Substitutions in a minibinder against a Euzebya SRPBCC domain-containing protein

The target was an SRPBCC domain-containing protein from Euzebya sp.

Target sequence: MPVDPHEAPVEVEVEVGCSPDHAWRLWTERMDVWWPPGKSVAGGDAEVVVEARPGGRIYERTPDGVEHDWGRVVATDPPHRIAFTWHLMFDAADATDVEVTFTPIADGTRVRVVHTGWDRLARERGTDVAAQRRDRNRAGWTAVTAAFRAAAGD

Starting binder sequence: MKEKLEELLKKYGSEEALKLAVKKIKATKKWIEENFDPEAEEIQAILADLDDAIEAPNDPFVLFMIASYAVDDAVAYENAK

Modelled complex:
Amino acid sequence: MPVDPHEAPVEVEVEVGCSPDHAWRLWTERMDVWWPPGKSVAGGDAEVVVEARPGGRIYERTPDGVEHDWGRVVATDPPHRIAFTWHLMFDAADATDVEVTFTPIADGTRVRVVHTGWDRLARERGTDVAAQRRDRNRAGWTAVTAAFRAAAGD
Amino acid sequence: MKEKLEELLKKYGSEEALKLAVKKIKATKKWIEENFDPEAEEIQAILADLDDAIEAPNDPFVLFMIASYAVDDAVAYENAK
Repeated sequence: MPVDPHEAPVEVEVEVGCSPDHAWRLWTERMDVWWPPGKSVAGGDAEVVVEARPGGRIYERTPDGVEHDWGRVVATDPPHRIAFTWHLMFDAADATDVEVTFTPIADGTRVRVVHTGWDRLARERGTDVAAQRRDRNRAGWTAVTAAFRAAAGD
Repeated sequence: MKEKLEELLKKYGSEEALKLAVKKIKATKKWIEENFDPEAEEIQAILADLDDAIEAPNDPFVLFMIASYAVDDAVAYENAK
């Protein structure tokens, strides 16, 4: 059976002028610096934390200590790869899968986001729900990686 | 989307959820002003929509989504020009 286009991976990439180690550290250690406030649950006052190890959390924490889970790290291969489940503002039971890779190129690093799991979401919640969520996540990763590139382009 | 925002209302109550949403709109507006040309007509329209959202009574769910979509719209404008 052919793959339904509404279930195809979201694939977004940017190129940055720094090393893979620097891009990895900016992503995993400084996400609260570059993540747009419109893209977090609590806005710009929240810390964003990535526990970059298998089983680690990705979450935001407000100054009053309230935490909002975004996902869980499944695998890492520093400085080249982090894979995690992702639900952000959705139910964790409906989490999808993200892989971010950091590949050396001639003048820096290619940072690529691949976001999958839309077929499972379609089976569990319906095709329209999965398609809308997939489309919003494509727009969101496009915006978020643009912010990452801006932060990396020092 | 509605289910996640209902979780916010449980955690914060409706008045606190509205305050959080307004704070998110204001932070988003500042971020757009800092990262995009505020003299561009399309950026001015996005910023005006954010101002309108905090000046008129709105559902906290609507305000959370307006902030997120404003980021997407600003980036889409920048990529298209």

All structures were predicted, and every binding outcome was computed from them rather than measured.

Mutant 1. Y12F + V71A sharply weakened predicted binding relative to the starting design, which served as the baseline. Binder Y12, in helix 1, had only grazed target T62 and V66, while binder V71, in helix 4, had rested against target P36 and K39. The mutant could not be placed reliably on the target. Shortening V71 may have removed useful packing, but this could not be separated from the loss of the tyrosine hydroxyl.

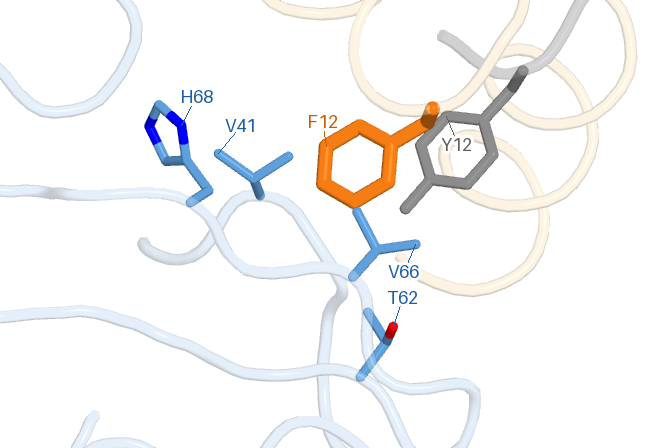
Y12F near target V41, T62, V66 and H68, with the old side chain in gray, the new one in orange and target residues in blue. Here and below, any dashes link polar atoms that lie close in one sampled model; the text counts only contacts that most of the models share.

Mutant 2. The binder with K4E + V75P was predicted to underperform the baseline. Binder E4 lay against target M89 and F90, as K4 had. In helix 4, binder V75 had touched target T142 and A143, whereas P75 reached only A143. Proline tends to disrupt helices, and glutamate added negative charge near target D91, so either could have contributed.

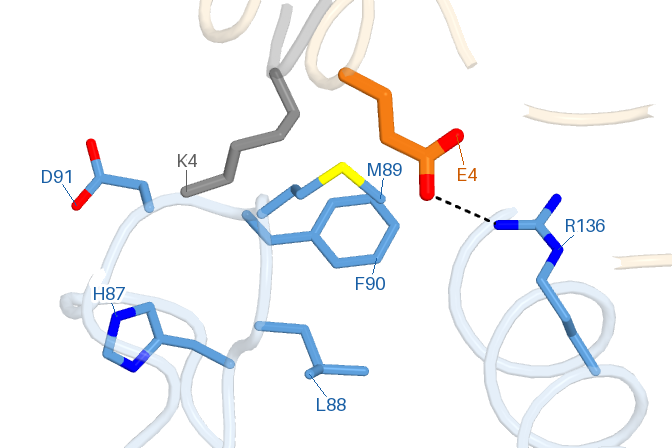
K4E with target M89, F90, D91 and neighboring residues.

Mutant 3. When V71I + D72W was introduced, predicted binding was greatly weakened, and no dependable binding mode emerged. Binder D72, in helix 4, had formed salt bridges with target K39 and R136 and touched A139. Tryptophan is bulky and cannot pair with those positive charges, a plausible cause, although the neighboring isoleucine was not tested alone.

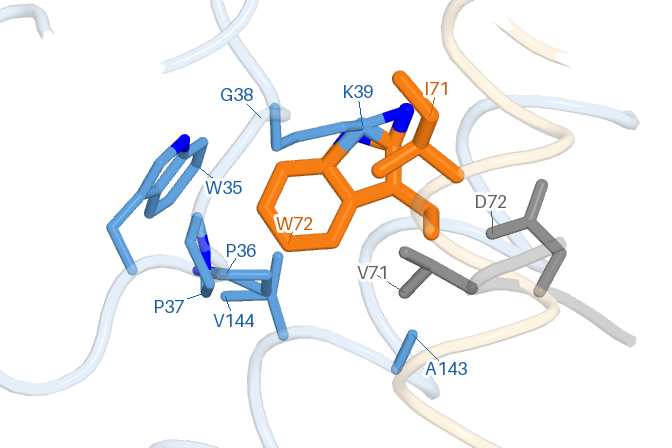
V71I + D72W beside target P36, G38, K39 and A143.

Mutant 4. With W31F + V71I applied, predicted binding fell steeply. Binder W31, in helix 2, had lain against target P36 and P37, and binder V71 had shared P36. The mutant's position on the target was uncertain. Proline rings pack well against broad aromatic faces, so the smaller phenylalanine may have covered this patch less well.

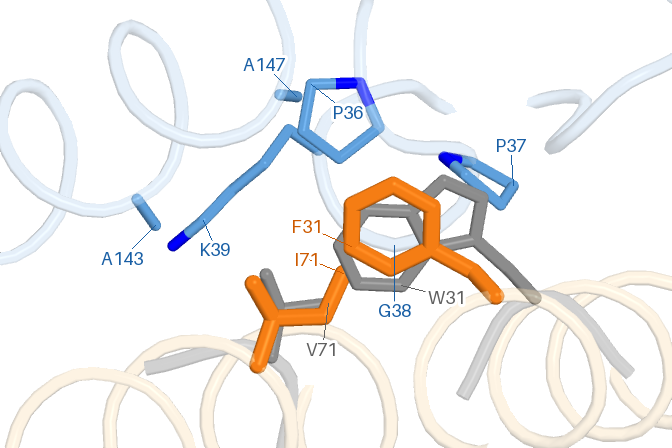
W31F + V71I around target P36, P37, G38 and K39.

Mutant 5. L8K + V75E strongly reduced predicted binding and left no trustworthy model of the complex. Binder L8, in helix 1, had contacted target V41 and H68, and binder V75 had met target T142 and A143. Both substitutions put a charge where a nonpolar side chain had packed, probably making these surfaces costlier to bury.

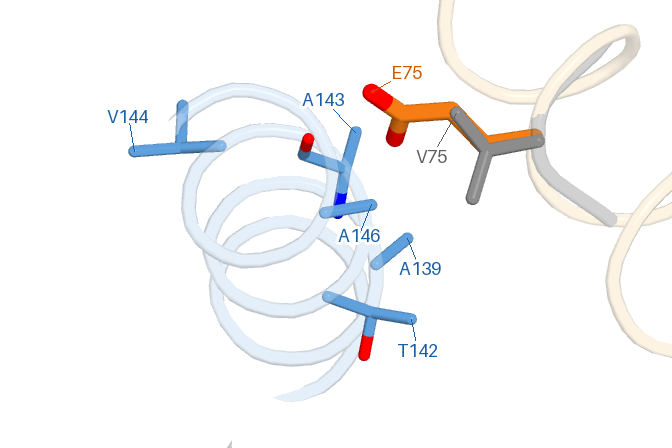
V75E laid onto the earlier design's pose, near target T142, A143 and A146.

Mutant 6. The binder with L5F + S68R bound less well than the baseline in the prediction. Binder L5 had brushed target M89, but F5 made no consistent contact. Binder S68, in helix 4, had hydrogen-bonded to target K39. R68 lost that bonding and set a positive charge beside the lysine, suggesting repulsion. Binder W31 gained contact with target A147, but binder T28, Y69 and D72 lost packing against target G38, R136 and A139, respectively.

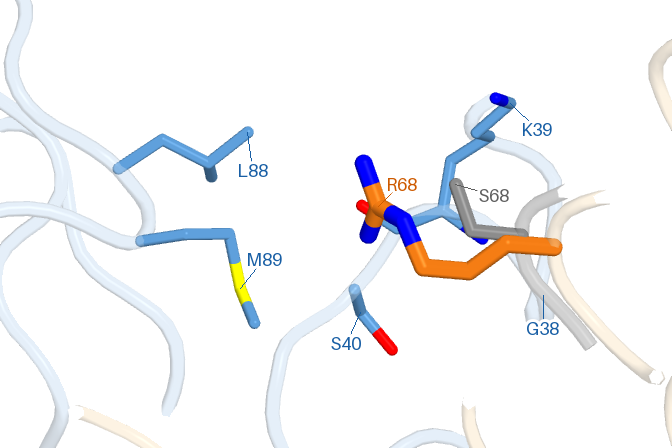
S68R beside target G38, K39 and S40.

Mutant 7. When L8I + V71I was introduced, predicted binding improved, and this mutant became the baseline. Binder I8 kept the leucine's contacts with target V41 and H68. Binder I71 retained target P36 and K39 and also reached G38, so its extra carbon may have filled space along that loop. Binder W31 gained target A147, while binder T28 lost packing against G38. Neither substitution was isolated, but the result suggested that the partners of V71I had driven the losses in mutants 3 and 4.

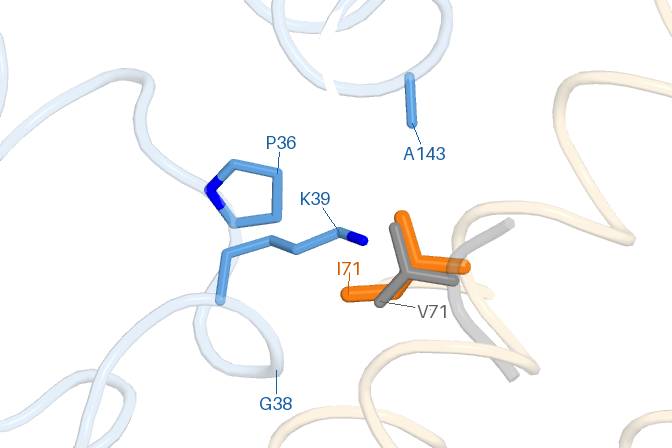
V71I with target P36, G38, K39 and A143.

Mutant 8. With E3D + T28S applied, predicted binding stayed about level, and the baseline was kept. Binder E3 had skimmed target M89 and F90, whereas D3 sat near the like charge of target D91. Binder T28, in helix 2, had hydrogen-bonded to the backbone of target G38, which S28 only grazed. New packing by binder K23 and K24 against target D45, V41 and G43 may have offset these changes and the contacts lost by binder L5 and F64.

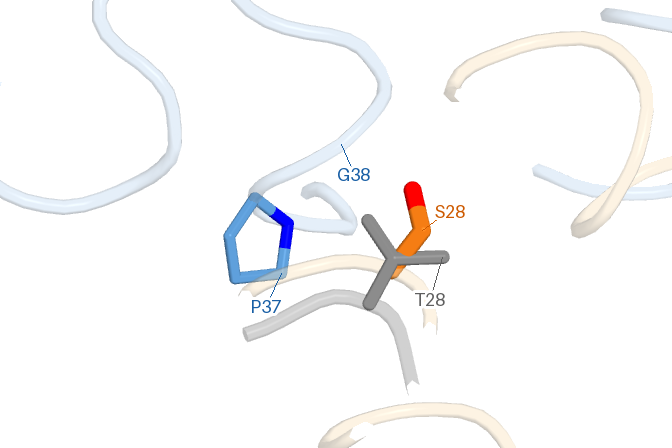
T28S next to target P37 and G38.

Mutant 9. E16K + L20M improved predicted binding, and both helix 2 substitutions were carried into the new baseline. Binder E16 had lacked a stable partner, but K16 formed a salt bridge with target D64. Binder L20 had lightly touched target V41 and A42, and M20 remained marginal, near V41. The new charge pair was the likelier contributor, although other contacts shifted too. Binder Y12 settled against target V66 and H68, and binder M1 reached target M89, while binder L5 lost M89 and binder I71 lost target P36.

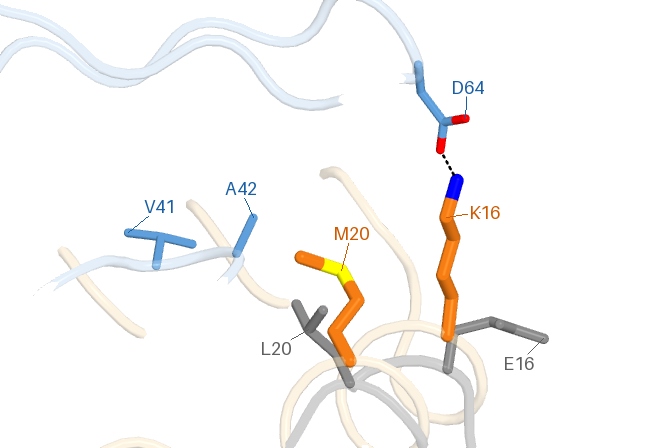
E16K + L20M with target V41, A42 and D64.

Mutant 10. The binder with W31F + F64V was predicted to fall far short of the baseline. Binder F31 still touched target P36 and P37. In helix 4, binder F64 had lain against target V41 and M89, but V64 only just reached V41. Binder K4 and L5 gained contacts, while the hydrogen bond from binder T28 to target G38 disappeared. Shrinking both aromatic side chains probably reduced the buried surface. W31F had also accompanied a large loss in mutant 4, but was never tested alone.

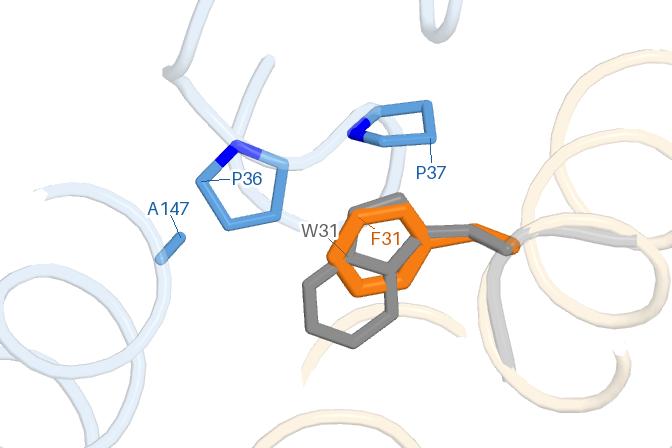
W31F against target P36, P37 and A147.

Mutant 11. When K2Y + Y69D was introduced, predicted binding was improved, giving a new baseline. Binder K2, in the N-terminal loop, had made no lasting contact, whereas Y2 lay against target F90 and hydrogen-bonded to target R136. In helix 4, binder Y69 had simply rested against R136, and D69 formed a salt bridge with it. Binder M1 also exchanged target M89 for Q132 and R133. Both substitutions suited the arginine chemically, and their contributions could not be separated.

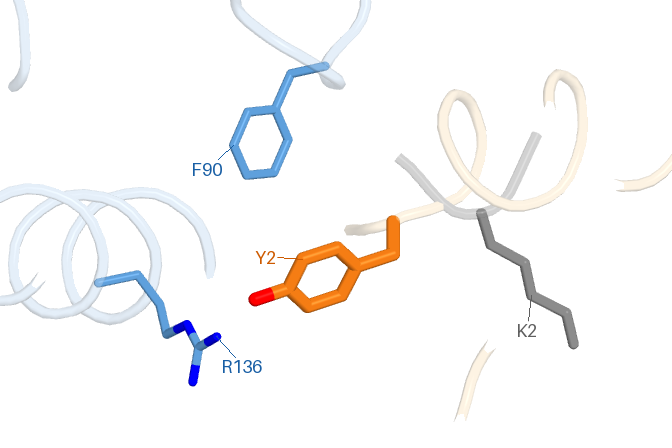
K2Y with target F90 and R136.

Mutant 12. With M1F + T28D applied, predicted binding dropped sharply. Binder M1 had stretched across target F90, Q132, R133 and R136, but F1 kept only R136. Binder D28 preserved the hydrogen bond to the target G38 backbone, while binder D72 lost contact with target A139. The rigid ring may have fitted worse than flexible methionine, and the aspartate may have been costly to bury.

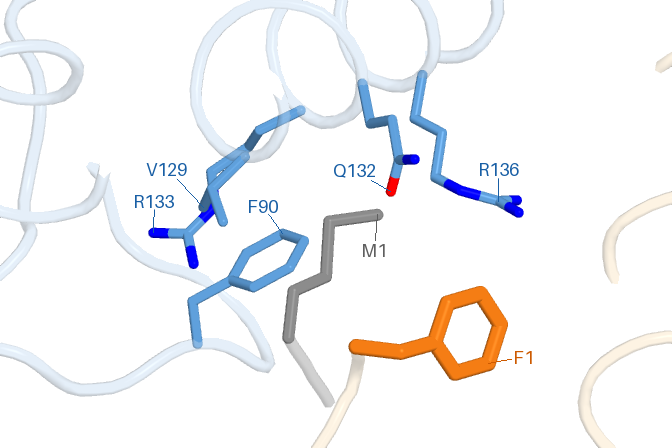
M1F among target F90, Q132, R133 and R136.

Mutant 13. M1E + D72W greatly weakened predicted binding, and the mutant adopted no reliable bound position. Glutamate replaced the nonpolar chain with which binder M1 had contacted target F90 and its neighbors. Tryptophan removed the carboxylate that had paired binder D72 with target K39. The result echoed mutant 3, though either change could have been responsible.

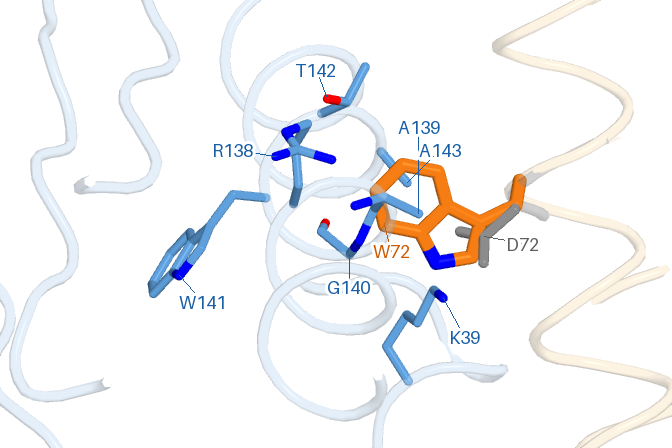
D72W laid onto the earlier design's pose, near target K39, A139 and A143.

Mutant 14. The binder with I8V + D72A was predicted to bind far more weakly than the baseline, and its placement was uncertain. Binder I8 had touched target H68, and valine offered less reach. Alanine could not maintain the salt bridge from binder position 72 to target K39. Because small and large neutral replacements had both accompanied large losses, bulk alone seemed an insufficient explanation.

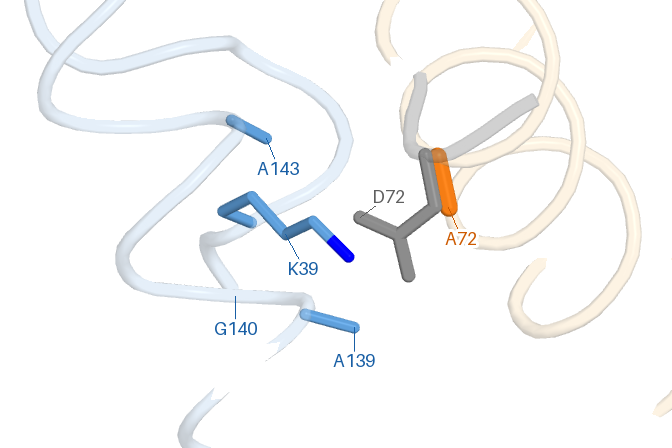
D72A with target K39, A139, G140 and A143.

Mutant 15. When D72E + N79E was introduced, predicted binding was much weakened. Binder E72 kept the salt bridge with target K39 and the contact with A139. Binder N79, late in helix 4, had grazed target T142, and E79 gained a salt bridge with target R149. These local contacts did not explain the loss. Farther away, binder Y12 lost target V66 and H68, and binder K4 lost target D91, so the longer side chains may have shifted the binder.

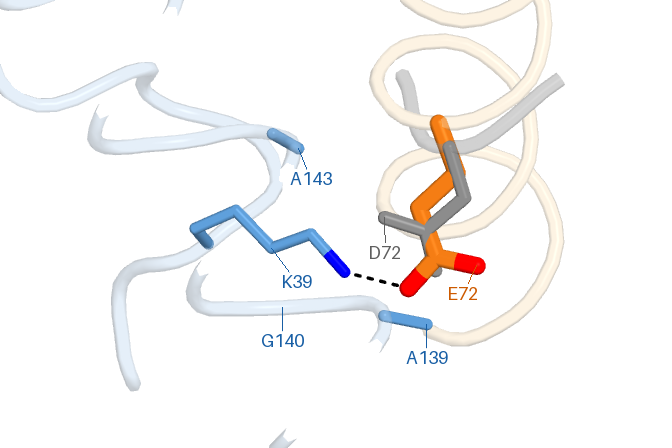
D72E near target K39, A139, G140 and A143.

Mutant 16. With M1F + S68K applied, predicted binding declined steeply, and no credible complex was obtained. Binder M1 had spanned target F90, Q132, R133 and R136, and binder S68 had hydrogen-bonded to target K39. Like arginine in mutant 6, lysine would bring a long, positive side chain close to K39. M1F had also appeared in the much weaker mutant 12, so both substitutions were suspect.

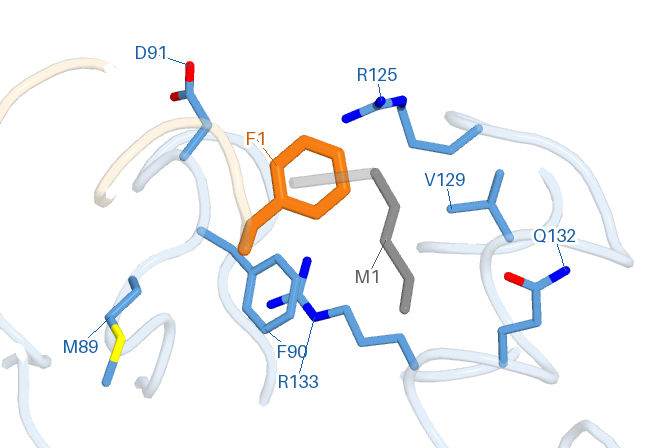
M1F laid onto the earlier design's pose, near target F90, Q132 and R133.

Mutant 17. Y2F + L5Y markedly weakened predicted binding. Binder F2 touched target M89, F90 and R136 but lacked the hydroxyl for hydrogen bonding to R136. Binder Y5 still contacted M89 but lost the backbone hydrogen bond that L5 had made to it, which binder K4 took over. Binder M1 lost target Q132 and R133, and binder E3 approached the like charge of target D94. The N-terminus appeared to have settled into a poorer arrangement.

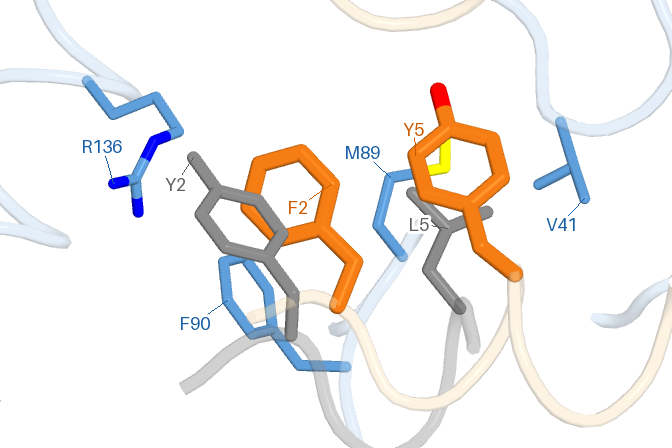
Y2F + L5Y with target V41, M89, F90 and R136.

The best design was mutant 11, carrying K2Y + L8I + E16K + L20M + Y69D + V71I. It was predicted to bind far better than the starting design, with a confidently modelled interface.

Final binder sequence: MYEKLEEILKKYGSEKALKMAVKKIKATKKWIEENFDPEAEEIQAILADLDDAIEAPNDPFVLFMIASDAIDDAVAYENAK

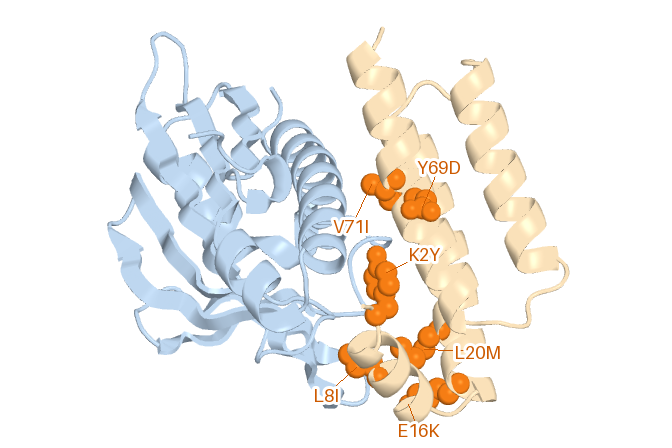
The final complex, with the target in pale blue, the binder in pale orange and side chains that differ from the start as orange spheres.

Because substitutions were tested in pairs, the preferences at individual positions remained inferences. The predictions favored a binder that enclosed the target loop from P36 to V41. This took a large aromatic at binder 31 (tryptophan) against target P36 and P37, isoleucine at binder 71 along target P36, G38 and K39, and phenylalanine at binder 64 against target S40 and M89. Binder K24 and T28 hydrogen-bonded to the loop's backbone, although serine was tolerated at 28. Target K39 was best served by a small hydrogen-bonding serine at binder 68 and a short acid, aspartate, at binder 72.

Around target M89, F90 and R136, the predictions favored flexible methionine at binder 1, tyrosine with its hydroxyl at 2, leucine at 5 and aspartate at 69. Lysines at binder 16 and 23 complemented target D64 and D45. Binder I8 and Y12 covered target H68, and binder V75 supplied nonpolar packing against target T142, A143 and A146.

The predictions disfavored mutants with a positive charge at binder 68, any tested replacement of M1 or D72, smaller side chains at 31, 64 or 71, aromatics at 5, lysine or valine at 8, or proline or glutamate at 75.